We begin with a 75-residue minibinder that lays two helices against its target, a GIY-YIG domain-containing protein from Candidatus Thermoplasmatota.

Here is the target: MVYNVYVIELDKEVLSSKKFREKNPHMDNRKACYYVGQTTHDPSTRFKQHKMGYKSNRFAKKYGLRLVPQIFTRFNPIAKRKQAEYIEWWIAEKLREKGHGVWSN

And here is the starting design: SKQERLASLDKQMIAVNKKISQDFAEMFDAEQKIKASGGGDKAAAAFLAFVQKRNAKHMKPMDKLFDEYLDVLGQ

A model of the two together, with the target as the first chain:
Amino acid sequence: MVYNVYVIELDKEVLSSKKFREKNPHMDNRKACYYVGQTTHDPSTRFKQHKMGYKSNRFAKKYGLRLVPQIFTRFNPIAKRKQAEYIEWWIAEKLREKGHGVWSN
Amino acid sequence: SKQERLASLDKQMIAVNKKISQDFAEMFDAEQKIKASGGGDKAAAAFLAFVQKRNAKHMKPMDKLFDEYLDVLGQ
Repeated sequence: MVYNVYVIELDKEVLSSKKFREKNPHMDNRKACYYVGQTTHDPSTRFKQHKMGYKSNRFAKKYGLRLVPQIFTRFNPIAKRKQAEYIEWWIAEKLREKGHGVWSN
Repeated sequence: SKQERLASLDKQMIAVNKKISQDFAEMFDAEQKIKASGGGDKAAAAFLAFVQKRNAKHMKPMDKLFDEYLDVLGQ
């Protein structure tokens, strides 16, 4: 079984959410917002699942615009779940360091 | 060009990511093998620390490359 990390660009309307803002207290409001996740599915399939509401994250469902393959493709596929969890977290932190708002689990 | 810079950084990241993935596989396999063999705690800890140190060595350049990639990507 292999794992994939993925990044979804979020509509800036996500900034209307208090929970999103609380998780991103230092973001630059001019920068794009992202959802970062990991899955055993193909990223395109997982993105569609979010949009249709299947085991979805509320931000990815409501505000998800598109995948951003340039950020994540090189890390896939990943053999171990713990490695995928680490890479998921690490991508989110790197994006926050650049001033982006990010949601991840 | 921007496109050439992004391609160059991506090529370098692909190469480093292969080493990082190898390090993770070795850490997982080592943990399993030591548990199965009943090996001493000291030997297990030393080998795991060696692989973790090598993984940190590869993550350091990956961190720099990805940081630069994101800068160039965002213009």

Along the binder's second helix, Met59, Met62 and Phe66 cover a hydrophobic patch around the target's Phe75, Tyr86 and Trp90, while nearby aspartates pair with target Lys94 and Lys98. The first helix stretches from target Arg74 across to Lys80 and Gln83.

Every structure here, and every verdict on binding, comes from calculation rather than experiment. Each round compares one mutation in the binder with the parent, the best design so far.

## Round 1: Phe66

With alanine in place of Phe66, computed binding drops sharply. The phenylalanine ring nestles among the target's Ile71, Phe75, Trp90 and Lys94. Cut it back to a methyl group and the binder can no longer be placed reliably, probably because the middle of the interface is left hollow.

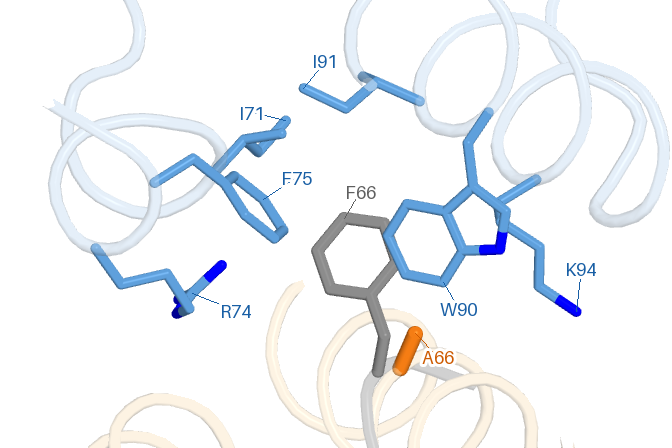
Alanine (orange) in place of Phe66 (gray), with target residues including Ile71, Phe75 and Trp90 in blue. Each close-up shows one of several predicted models, with close polar atoms joined by dashes; a bond that most other predictions lack is treated as absent in the text.

## Round 2: Phe24

Methionine in place of Phe24 is predicted to be tolerated. On the first helix, the ring rests against target Gln83 and Tyr86, and methionine keeps only Gln83. The binder's Asn55 and the backbone of its Ala56 now reach Tyr86, which may compensate. With no gain, the parent stays.

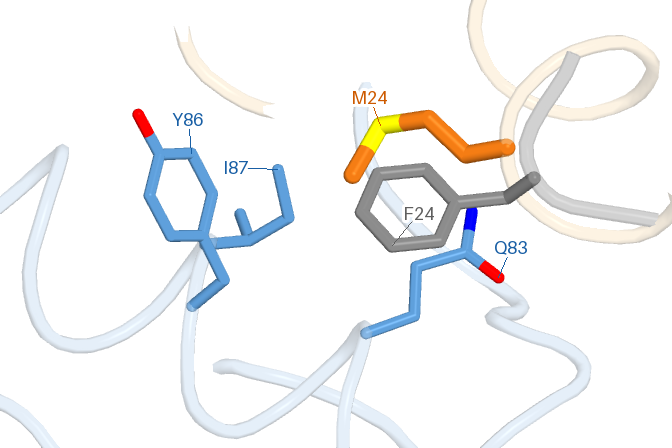
Methionine in place of Phe24, beside target Gln83, Tyr86 and Ile87.

## Round 3: Met62

Phenylalanine in place of Met62 scores below the parent. Either side chain lies against target Phe75 and Trp90, but the binder's neighboring Asp63 now loses its hydrogen bond to Trp90. A rigid ring may fit this space less comfortably than flexible methionine.

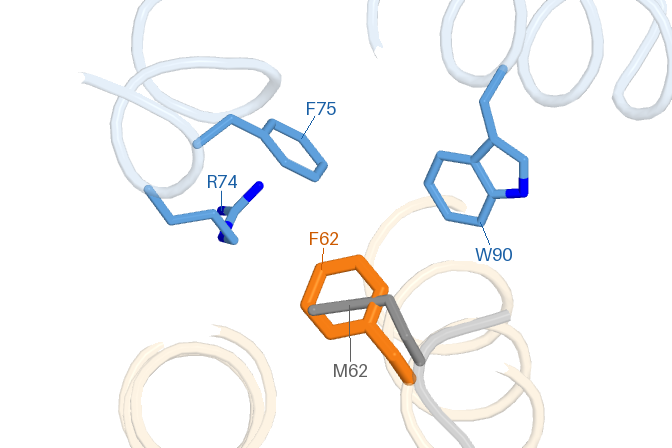
Phenylalanine in place of Met62, with target Arg74, Phe75 and Trp90.

## Round 4: Met13

The calculation strongly disfavors arginine in place of Met13. This first-helix methionine lies along target Arg74, and the mutant has no dependable bound arrangement. Plausibly, we have traded a nonpolar resting surface for a positive charge facing another positive charge.

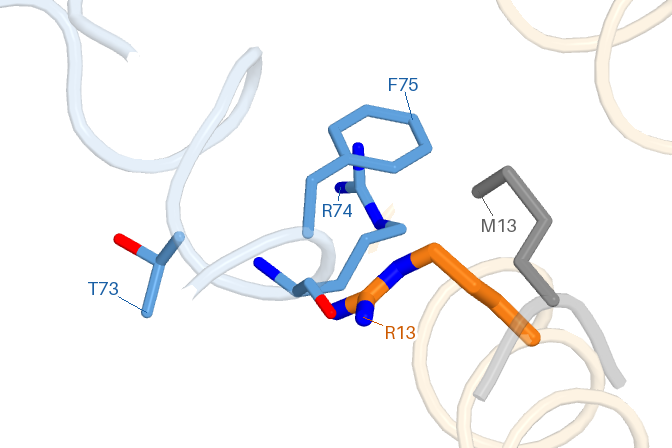
Arginine in place of Met13, overlaid on the parent's pose near target Thr73, Arg74 and Phe75.

## Round 5: Tyr69

Put threonine in place of Tyr69, and computed binding goes down. From late in the second helix, tyrosine hydrogen-bonds to the target's Gln70 backbone and to its Arg74, and also leans on that arginine. Threonine only grazes them. It has a hydroxyl too, but apparently lacks the reach.

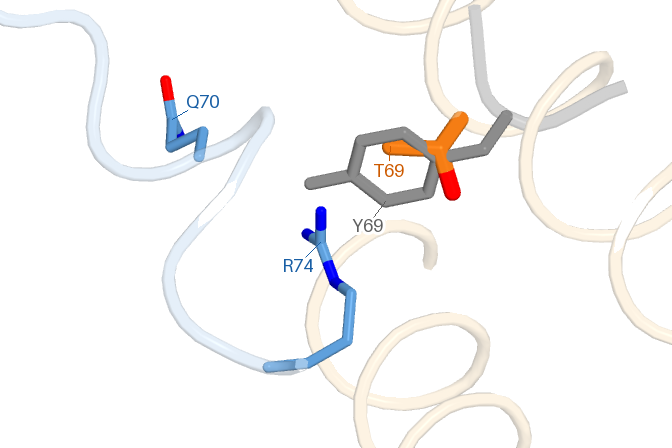
Threonine in place of Tyr69, opposite target Gln70 and Arg74.

## Round 6: Leu70

Proline in place of Leu70 is predicted to be severely damaging. Leucine tucks against target Lys94, Leu95 and Lys98; with proline, no convincing complex emerges. Proline cannot donate a backbone hydrogen bond, so it probably distorts the second helix as well as giving up that packing.

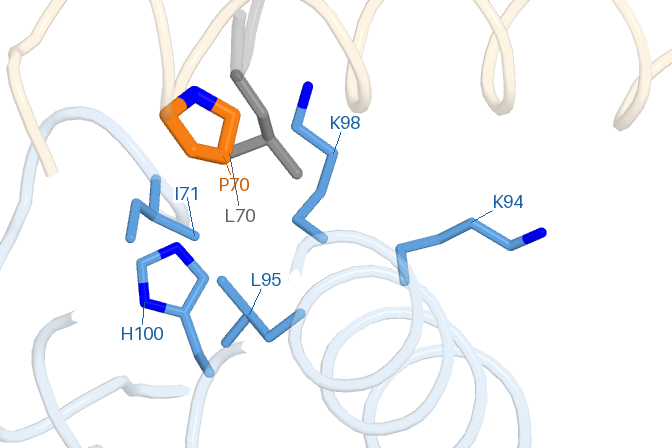
Proline in place of Leu70, near target Lys94, Leu95 and Lys98.

## Round 7: Leu70

Glutamate in place of Leu70 scores far below the parent. You might expect the target's lysines to welcome an acid, yet the binder's placement becomes uncertain. Lysine has a long hydrocarbon stem, and together with target Leu95 those stems seem to call for a nonpolar partner.

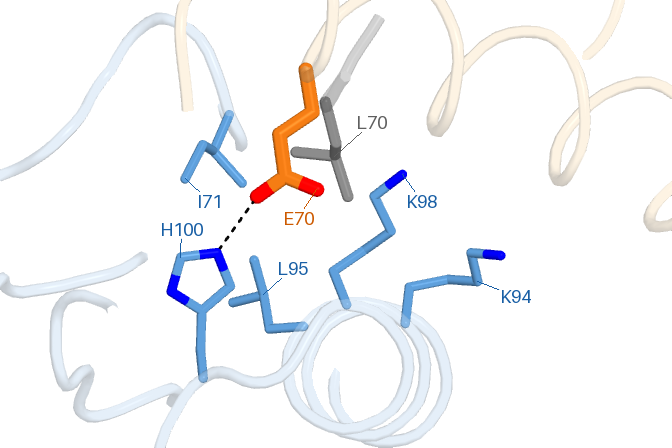
Glutamate in place of Leu70, near target Lys94, Leu95 and Lys98.

## Round 8: Tyr69

Valine in place of Tyr69 is disfavored by the calculation. It still touches target Arg74, but tyrosine's hydrogen bonds are gone. Binder Asp63 also loses its hydrogen bond to target Trp90, and binder Asp67 its salt bridge to target Lys98. Nonpolar contact alone appears insufficient here.

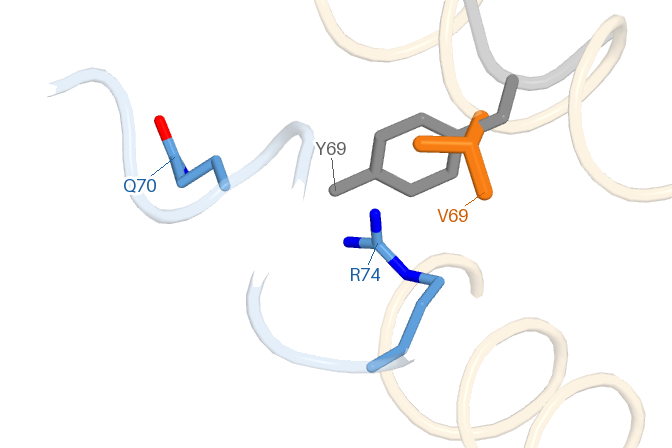
Valine in place of Tyr69, with target Gln70 and Arg74.

## Round 9: Asp67

Leucine in place of Asp67 leaves computed binding about level. This second-helix aspartate forms salt bridges with target Lys94 and Lys98, but sits near the like charge of target Glu97. Leucine rests against the same lysines, so added packing and relieved repulsion may offset the lost attraction. The mutation is not kept.

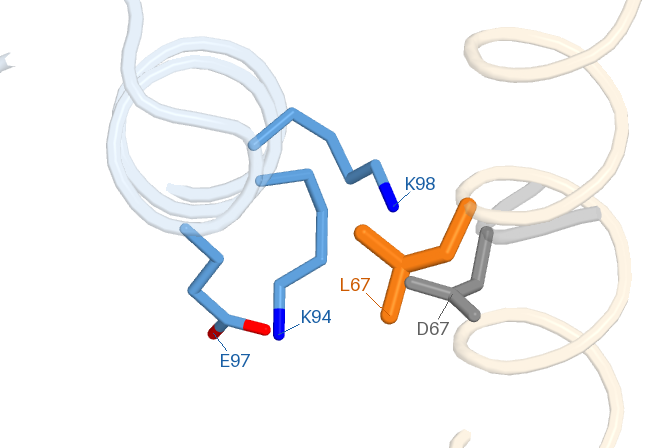
Leucine in place of Asp67, beside target Lys94, Glu97 and Lys98.

## Round 10: Met13

With proline in place of Met13, computed binding falls steeply. The parent's methionine supports target Arg74, whereas this mutant cannot be positioned with confidence. As with arginine, losing the long nonpolar side chain may matter, and proline may also bend the helix.

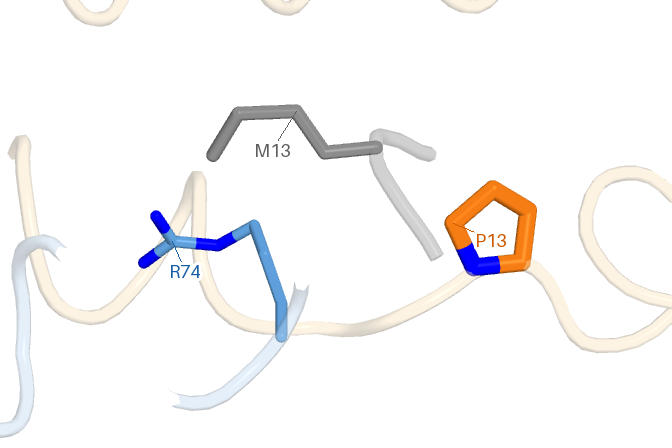
Proline in place of Met13, overlaid on the parent's pose beside target Arg74.

## Round 11: Ser21

Glutamate in place of Ser21 scores about even with the parent. On the first helix, serine merely brushes target Gln83, and glutamate skims that residue along with target Phe75 and Pro77. Neither seems to contribute much, and our parent is still the starting design.

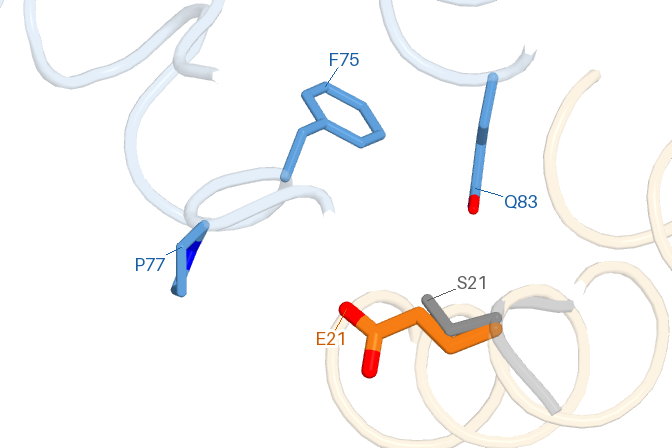
Glutamate in place of Ser21, with target Phe75, Pro77 and Gln83.

## Round 12: Lys57

Glycine in place of Lys57 is predicted to be advantageous, and this mutant becomes the parent. Neither residue makes lasting contact with the target from this spot on the second helix, and glycine usually destabilizes helices. The contacts do not explain the gain.

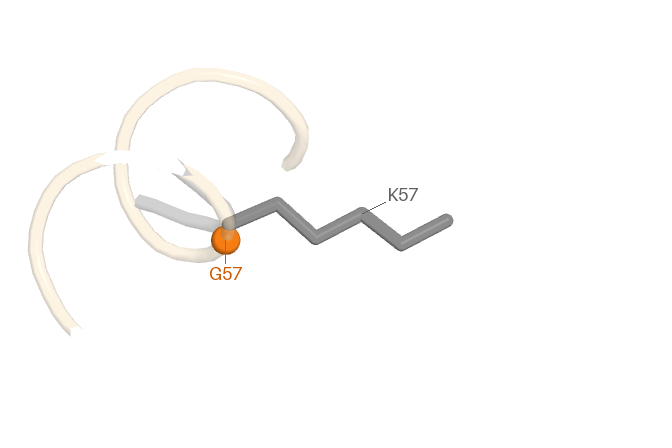
Glycine in place of Lys57, with no target residue close enough to show.

## Round 13: Phe24

Tyrosine in place of Phe24 scores below the new parent. It keeps the contact with target Gln83 and loses target Tyr86. Methionine did that too without penalty, but then other binder residues picked up Tyr86. Here none does, which may account for the difference.

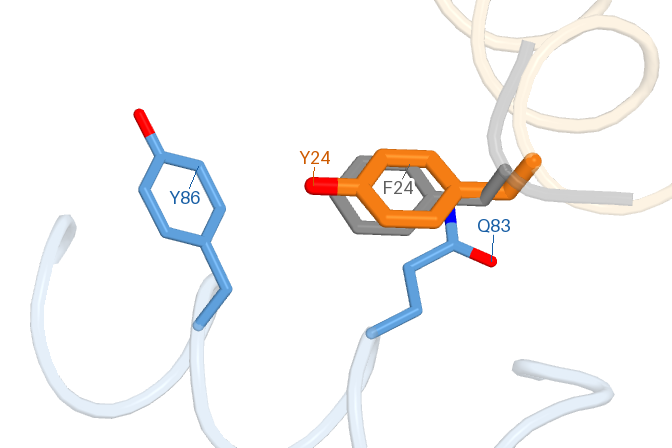
Tyrosine in place of Phe24, beside target Gln83 and Tyr86.

## Round 14: Tyr69

Isoleucine in place of Tyr69 sends computed binding far down. Contact with target Arg74 survives, but tyrosine's hydrogen bonds vanish, and binder Leu70 comes off target Lys94. Like threonine and valine, isoleucine seems unable to stand in for a long ring with a polar tip. Why its penalty is larger is unclear.

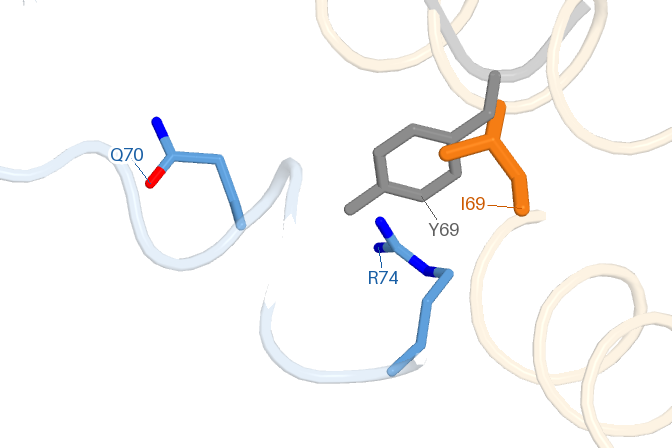
Isoleucine in place of Tyr69, facing target Gln70 and Arg74.

## Round 15: Phe28

The calculation favors histidine in place of Phe28, and we carry it forward alongside Gly57. Either ring meets Lys80, in a target loop. Binder Phe24 gains contact with target Lys82, while some contacts elsewhere lapse, including a hydrogen bond from binder Asn17 to the target's Arg74 backbone. A smaller, more polar ring may suit these charged surroundings, though the contacts do not settle it.

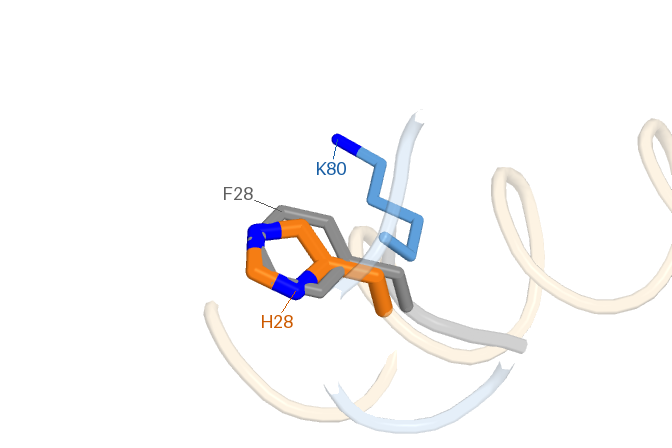
Histidine in place of Phe28, next to target Lys80.

## Round 16: Met62

Valine in place of Met62 is predicted to be highly damaging. It reaches target Trp90 but no longer Phe75. Binder Phe66 also loses touch with target Ile91, and binder Asp67 and Leu70 give up their hold on target Lys94. Taken with the phenylalanine result, this suggests the position needs both length and flexibility.

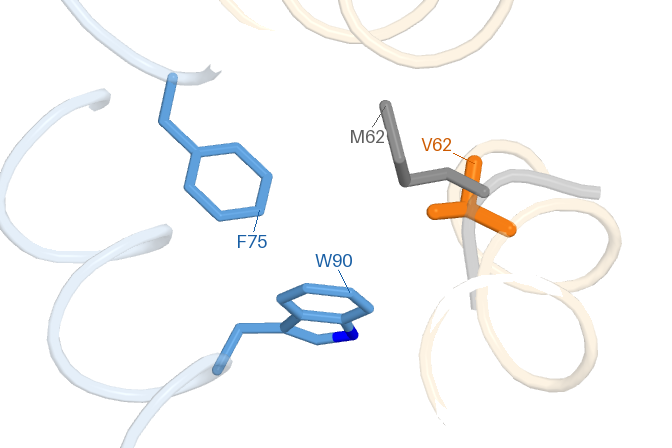
Valine in place of Met62, with target Phe75 and Trp90.

## What this target wants

The best design carries glycine in place of Lys57 and histidine in place of Phe28. Its predicted binding is far above that of the start, and its interface is modelled with confidence.

Here is its sequence: SKQERLASLDKQMIAVNKKISQDFAEMHDAEQKIKASGGGDKAAAAFLAFVQKRNAGHMKPMDKLFDEYLDVLGQ

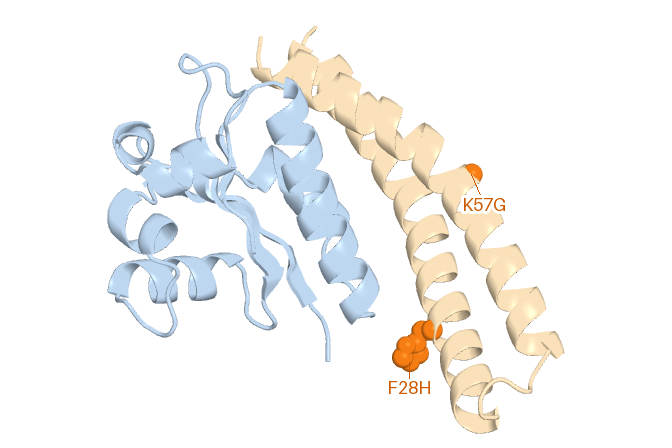
The final complex, with the target pale blue, the binder pale orange, and the mutated positions, His28 and Gly57, as orange spheres.

So what do the predictions favor? At the center, they favor a large aromatic at binder position 66 and a flexible methionine at 62, covering target Phe75 and Trp90, with leucine at binder position 70 against target Leu95 and the lysine stems. Around target Arg74, they favor the binder's nonpolar Met13 and hydrogen-bonding Tyr69.

There is more freedom elsewhere on the binder. Position 67 accepts aspartate or leucine, 21 serine or glutamate, and 24 phenylalanine or methionine, though tyrosine there is disfavored. Histidine is preferred to phenylalanine at 28, and glycine to lysine at 57, the latter without an evident reason.

The predictions steer us away from shrinking the central hydrophobic residues, putting a rigid ring at 62, using short branched side chains at 69, and replacing the nonpolar helical contacts at 13 and 70 with proline or the charged residues tried there.